Scientist: The target is 6,7-dimethyl-8-ribityllumazine synthase from Bacteroidales: MSTIDHVTSSYHSEVPAAEGLRIGIAVAEWNSNITEALLEGAKSVLHARGAAEVVIFRVPGAFELVNASARLRAQGVDAVIAIGCVVRGDTAHFDYICQGVTSGLSVLNAQPVIVESKEPRYVPVIFGVLTTEDMGQAEERAGGRLGNKGVEAAETALKMCRPVCIIEK

The starting nanobody, numbered sequentially, is: EVQLVESGGGLVQAGGSLRLSCAASGSTFPILLRRWYRQAPGKQRELVASILRSGYANYVDSVKGRFTISRDNAENTLYLQMNSLKPEDTAVYYCWDLVAGRRAKKYWGQGTQVTVSS

Predicted starting complex, target first:
């Protein structure tokens, strides 16, 4: 029996409580029919789990999510959820936009927030960006038959606010 | 235009049960997300429970295990089964819908009063 079997059978957690947490949401207005549904999904989780504050920062498009996430982290939130929707038919530069957003958000995740005279903090940035071939795929993941990516992103954000859980020793 | 009408509120003794309903009419688009909110006197409106089209539900801790949100997608009706009611559950209860469309739109019901006497 492999070590993976033991670890996978023991990994399961409920969505953590959000009491005392300030959660930032950067949300793109481009494809707002989708991003609004994702945002409301995320808010349902955060409010149900008792978030002390949900700070919403709206930006024009998915590329601006990187700047908005960085600004929210600097304001002292406990986690950031970046919400967007990029559909291949929306722009001739689909691949460039998706790569730019993904890389920019990844860099933020790997860096602490450093504020003079304060202890550095690792503020997670959760990727709640749909990158799909068509609008139908986005709709299915924004409250359609495949659920809501914003709900999933908010659950992940709360899990990332918890201390590291070490199951293997 | 979408209209939401709540029903099933009333006066009930502590420990009792009520079932709230919210009928949605006037939409040709799917209802993506449905919620119950409540507002007690002097307090801000707060989320009680939410449910996706898939049936995936979330609850605030104060009602978890006592309240059940459900939806009938064929009849566009939202339900809240409230068991083991406490005086602290006294509030106006509102349904809220996020309806698909060219732009997703939010709709509120007018609310139904629930009063739990001790």
């Amino acid at each position: 029996m492999s070590t993976i079997d033991h670890v996978t059978s023991s990994y399961h957690s409920e969505v953590p409580a959000a009491e005392g947490l300030r959660i930032g949401i950067a949300v793109a207005e481009w494809n707002s029919n989708i991003t609004e549904a994702l945002l409301e999904g995320a808010k349902s989780v955060l409010h149900a789990r008792g978030a002390a504050e949900v700070v919403i920062f709206r930006v024009p498009g998915a590329f601006e999510l990187v700047n908005a996430s960085a600004r929210l982290r600097a304001q002292g939130v406990d986690a950031v959820i970046a919400i967007g929707c990029v559909v291949r038919g929306d722009t001739a530069h689909f691949d460039y936009i998706c790569q730019g957003v993904t890389s920019g958000l990844s860099v933020l995740n790997a860096q602490p927030v450093i504020v003079e005279s304060k202890e550095p903090r690792y503020v997670p940035v959760i990727f709640g960006v749909l990158t799909t071939e068509d609008m139908g795929q986005a709709e299915e993941r924004a409250g359609g038959r495949l659920g809501n990516k914003g709900v999933e992103a908010a659950e992940t954000a709360l899990k990332m606010c918890r201390p590291v859980c070490i199951i293997e020793k | 235009e979408v209209q939401l009408v709540e029903s099933g509120g009333g006066l009930v003794q502590a420990g009792g049960s009520l079932r709230l309903s919210c009928a949605a009419s006037g939409s040709t688009f799917p209802i993506l997300l449905r919620r119950w909110y409540r507002q007690a006197p002097g307090k801000q409106r707060e989320l009680v429970a939410s449910i996706l089209r898939s049936g995936y539900a979330n609850y605030v801790d104060s009602v978890k295990g006592r309240f059940t949100i459900s939806r009938d997608n064929a009849e566009n009706t939202l339900y809240l089964q409230m068991n083991s009611l406490k005086p602290e559950d006294t509030a106006v209860y509102y349904c809220w819908d996020l309806v698909a469309g060219r732009r997703a739109k939010k709709y509120w019901g007018q609310g139904t009063q629930v009063t739990v006497s001790s």

Colleague: All structures and binding effects here come from computation rather than measurement.

Scientist: Binder Y59, in CDR2, only grazes target A48 and R49. How does Y59I compare with our reference, the starting design?

Colleague: It probably underperforms the reference by a wide margin. No reliable pose emerges, and such faint contacts don't explain the loss.

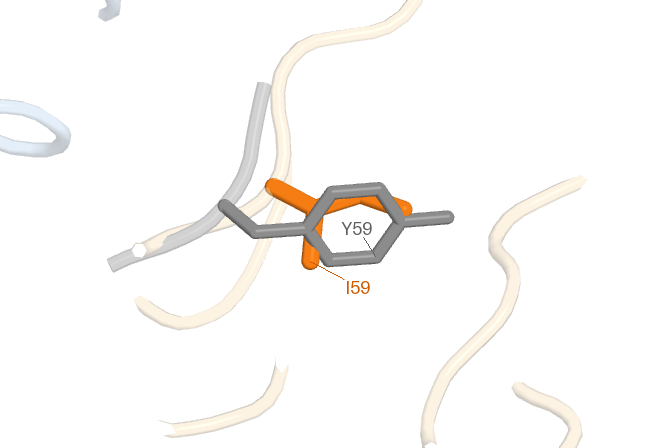
Y59I is shown with the old side chain gray and the new one orange, and no target residue (blue in close-ups) near enough to draw. Each close-up shows one of several predicted models, with close polar atoms joined by dashes; some don't hold up in repeat predictions, and the text doesn't count them.

Scientist: Binder S54, also in CDR2, makes no steady contact with the target. Does S54G damage binding?

Colleague: It does; predicted binding suffers badly, and the candidate can't be placed with confidence. Contacts offer no explanation, though glycine may make the loop too flexible.

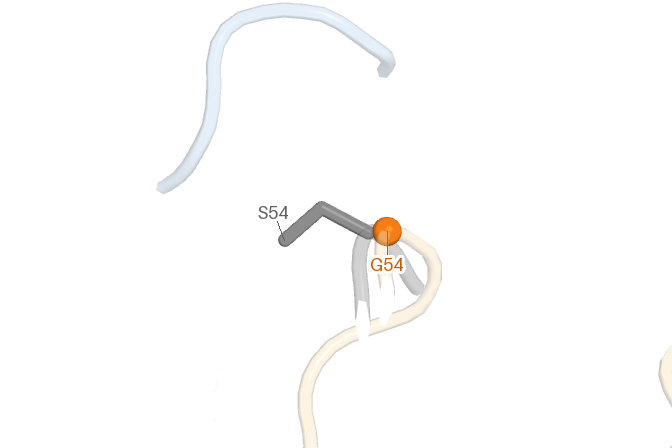
S54G is overlaid on the earlier pose, with no target residue near enough to draw.

Scientist: Next door, binder R53 brushes target G143 and G144. How would you rate R53K for affinity?

Colleague: Strongly negative, most likely, with no dependable pose. Lysine keeps the charge, so arginine's reach or its flat guanidinium group may be what matters.

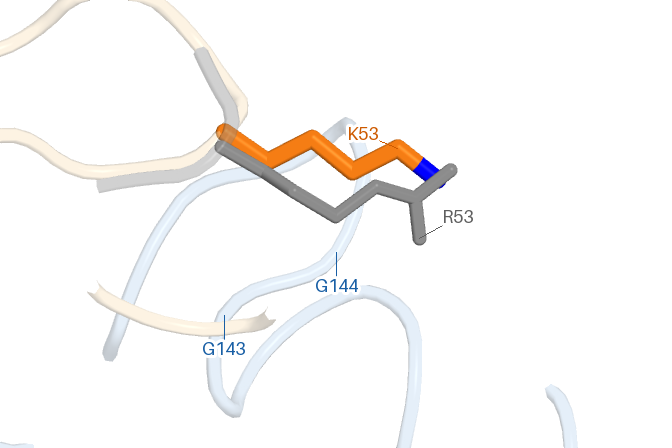
R53K is shown with target G143 and G144.

Scientist: Binder L33, in CDR1, rests against target E40. Is binding preserved with L33F?

Colleague: No, it's predicted to fall sharply, and the binding mode is uncertain. A rigid ring may not fit where leucine meets this helix.

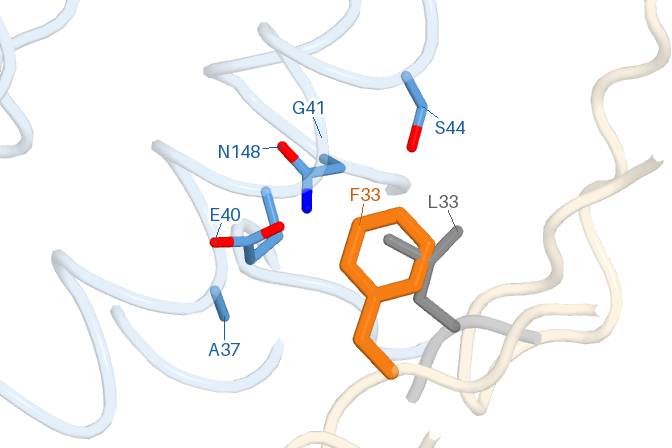
L33F is shown with target A37, E40, G41, S44 and N148.

Scientist: Binder N58, in CDR2, lightly contacts target V45, A48 and E155. Does N58K bind more tightly or more loosely?

Colleague: Far more loosely, by prediction. Lysine could in principle pair with target E155, but no convincing pose appears. Perhaps a long, charged chain sits poorly beside the valine and alanine.

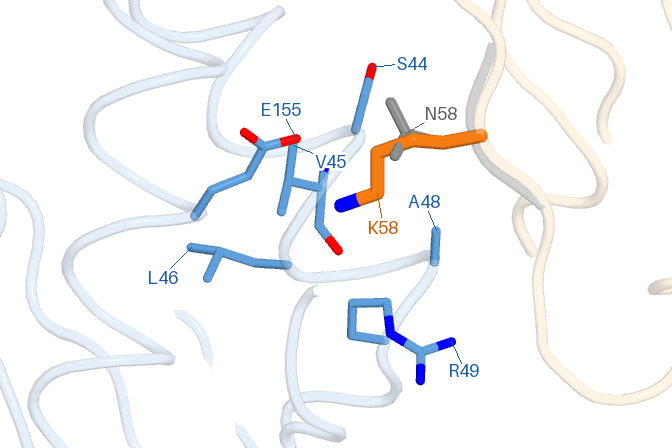
N58K is overlaid on the earlier pose near target V45, A48, R49 and E155.

Scientist: Binder R35, in CDR1, forms a salt bridge with target E40 and hydrogen bonds to its backbone and to target S44. How does R35Y fare?

Colleague: It probably falls far short of the reference, with no trustworthy pose. Tyrosine lacks the charge and multiple hydrogen bond donors that this network appears to need.

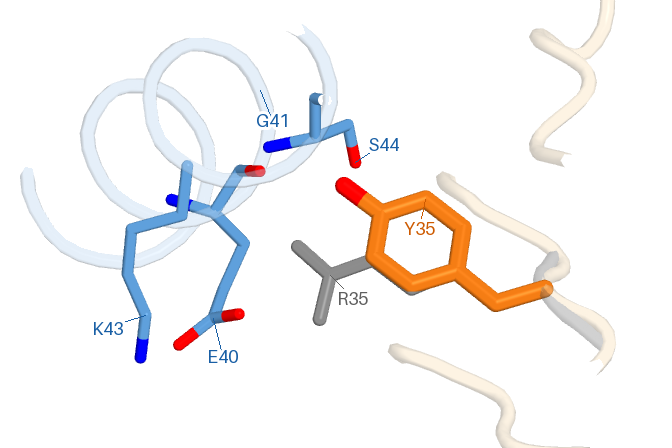
R35Y is overlaid on the earlier pose near target E40, G41, K43 and S44.

Scientist: Binder L32, in CDR1, lies against G143 in a target loop. Does L32H harm binding?

Colleague: It does; modelled binding drops steeply, and the placement is unreliable. Glycine leaves the loop's backbone exposed, and leucine may cover it better than a polar ring can.

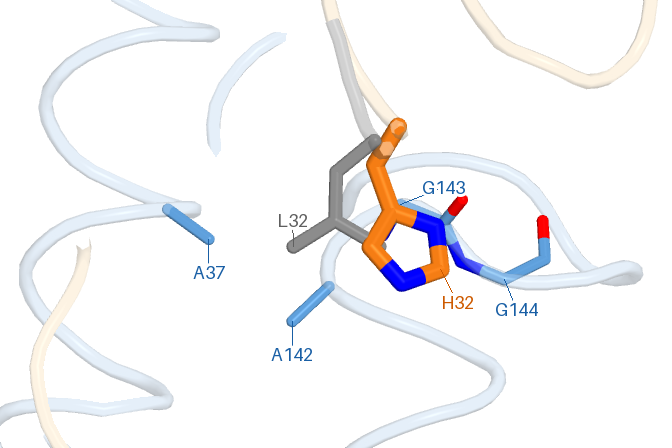
L32H is overlaid on the earlier pose near target A37, A142, G143 and G144.

Scientist: Binder L52, in CDR2, nestles against target G147, N148 and V151. Is L52T positive, negative or null for affinity?

Colleague: Very negative, most likely, and no clear pose results. Threonine is shorter and more polar, so it probably leaves that patch poorly covered.

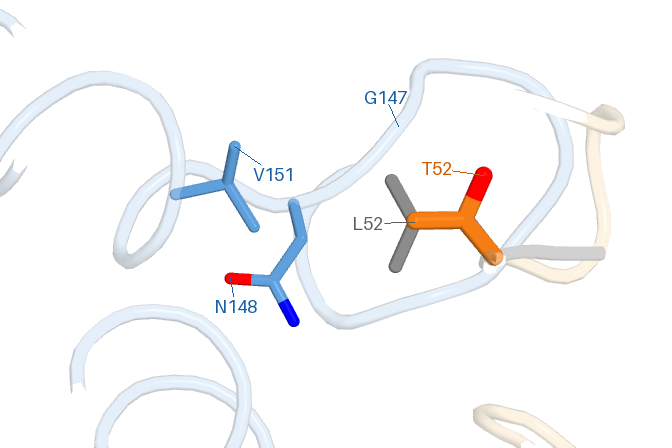
L52T is overlaid on the earlier pose near target G147, N148 and V151.

Scientist: Back at binder L32, which sits on target G143, does L32M preserve binding?

Colleague: No, predicted binding is greatly reduced. The pose shifts, and methionine meets target A142 instead. Since both a polar and a nonpolar replacement lose, leucine's branched shape seems to matter.

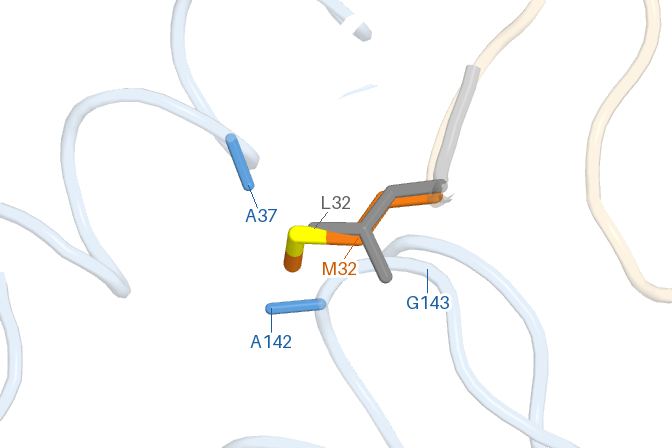
L32M is shown with target A37, A142 and G143.

Scientist: Binder S50, in CDR2, just reaches target S44. Is the S50Q candidate tighter or looser than the reference?

Colleague: It's expected to be much looser, with no credible pose. Glutamine may push a polar amide into the interface without suitable hydrogen bond partners.

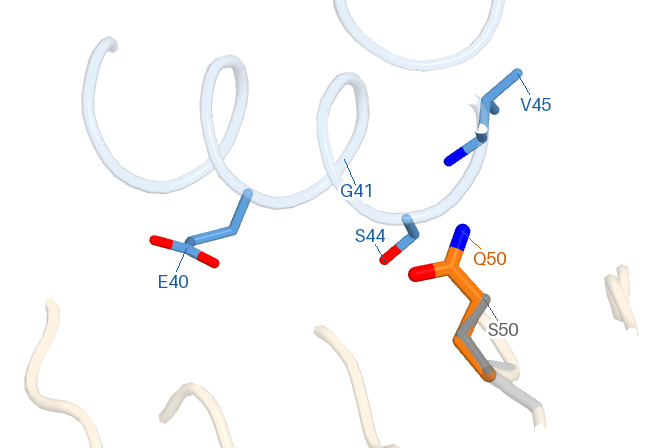
S50Q is overlaid on the earlier pose near target E40, G41, S44 and V45.

Scientist: Binder K106, in CDR3, forms salt bridges with target E36 and E40 and leans on E40, though it lies near the target's positive K43. How does K106D compare?

Colleague: It probably does far worse than the reference, and its placement is uncertain. Aspartate would face two glutamates, a repulsion that likely outweighs any relief near K43.

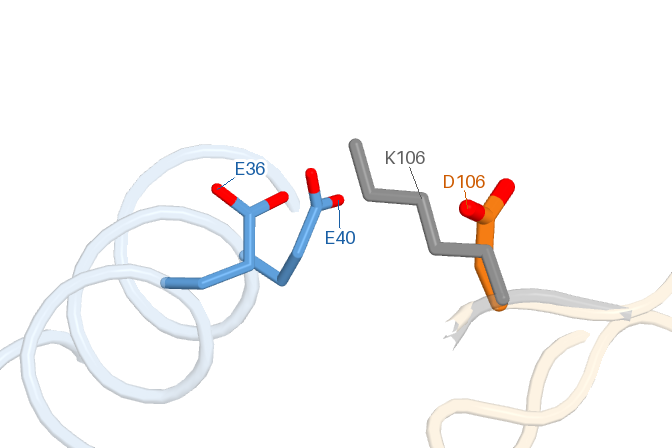
K106D is overlaid on the earlier pose near target E36 and E40.

Scientist: Take binder S50 again, with its slight contact to target S44. Does S50Y damage binding?

Colleague: It doesn't; predicted binding improves, and this candidate becomes the reference. Tyrosine lies against target S44, V45 and A48. Its ring seems to cover a largely nonpolar stretch of helix that serine is too small to fill and glutamine is ill suited to.

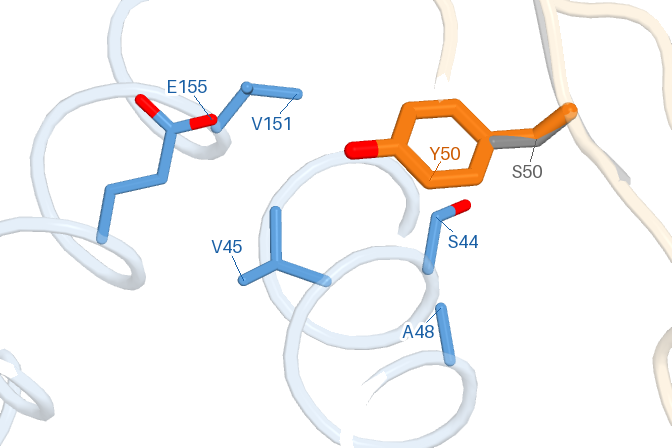
S50Y is shown with the two binders superimposed near target S44, V45, A48, V151 and E155.

Scientist: With S50Y in place, binder Y59 hydrogen bonds to target S9. How would you rate Y59F?

Colleague: Null, most likely, so the reference keeps Y59. Phenylalanine loses that bond and only skims target S10, Y11, A48 and R49. The hydroxyl looks dispensable, while the isoleucine result suggests the ring matters, although that mutation was made in the starting design.

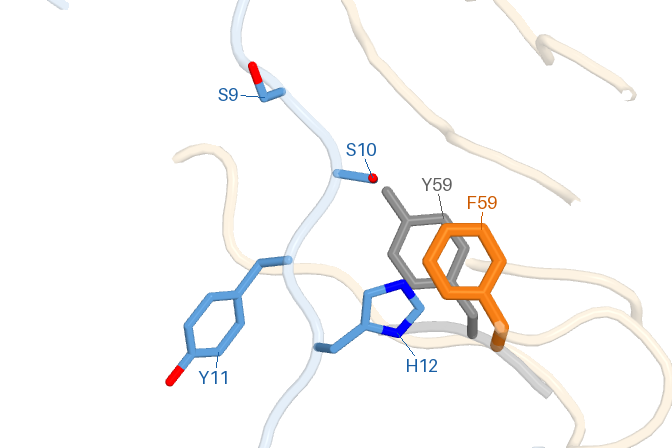
Y59F is shown with target S9, S10, Y11 and H12.

Scientist: Binder L98, in CDR3, presses against target A37 and E40. Is binding preserved with L98I?

Colleague: No, it's predicted to be much weaker. Isoleucine contacts target E36 and A37 in a shifted pose. Binder L47 loses target S44, and binder V60 loses target A48, although binder K106 also moves clear of target K43. Branching closer to the backbone may disturb the fit along the whole helix.

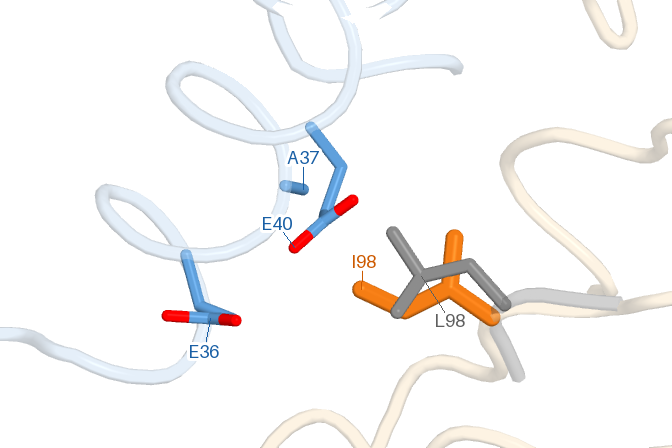
L98I is shown with target E36, A37 and E40.

Scientist: Binder Y50 covers target S44, V45 and A48. Does Y50N bind more tightly or more loosely?

Colleague: Much more loosely, the prediction says, with no secure pose. Asparagine gives up the ring's broad surface and, like glutamine, probably offers polarity where the target has little use for it.

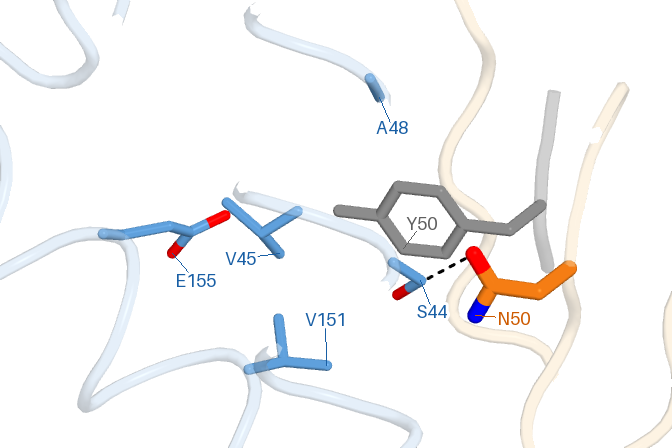
Y50N is shown with target S44, V45, A48, V151 and E155.

Scientist: For that same tyrosine on target S44, V45 and A48, how does Y50F compare?

Colleague: It probably outperforms the reference, and it is carried forward. Phenylalanine keeps those contacts, though binder L47 no longer rests on target S44. The ring seems to supply the benefit, while the hydroxyl may have been costly to bury.

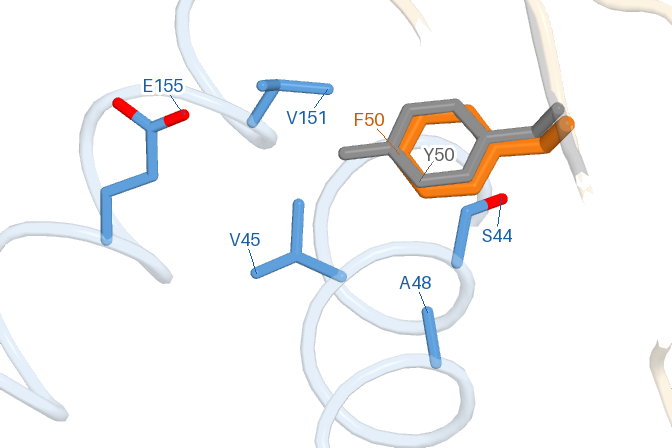
Y50F is shown with target S44, V45, A48, V151 and E155.

Scientist: Which design is best overall?

Colleague: The starting nanobody with the single net mutation S50F: EVQLVESGGGLVQAGGSLRLSCAASGSTFPILLRRWYRQAPGKQRELVAFILRSGYANYVDSVKGRFTISRDNAENTLYLQMNSLKPEDTAVYYCWDLVAGRRAKKYWGQGTQVTVSS

It is predicted to bind far better than the start, with a confidently modelled interface. It also engages the target's N-terminal stretch: binder A57 meets target S9, binder A74 meets target D5, and binder R71 and N73 form backbone hydrogen bonds with target V7 and D5, respectively.

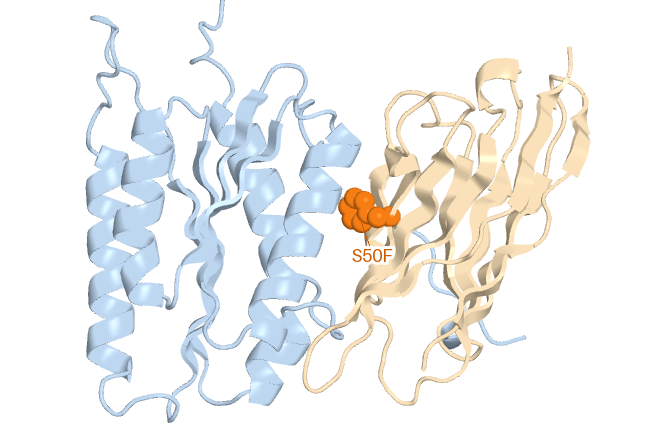
The whole final complex shows the target in pale blue, the binder in pale orange and the S50F side chain as orange spheres.

Scientist: What does this target want from a binder?

Colleague: The predictions favor an aromatic ring at binder position 50, preferably phenylalanine, against target S44, V45 and A48. They favor positive residues facing target E40, namely binder R35 and K106. They also favor keeping the binder's leucines: L33 and L98 on the helix bearing target E40, L32 on target G143, and L52 on target G147, N148 and V151.

Binder R53, S54 and N58 are best left alone on this evidence, despite little direct contact, and position 59 accepts tyrosine or phenylalanine. Binder L47, Y56, V60, D61 and W96 also contact the target, but no mutation tests them.

The predictions disfavor amides at binder position 50, a negative charge at 106, a smaller polar residue at 52, and even conservative changes of shape at 32 and 98.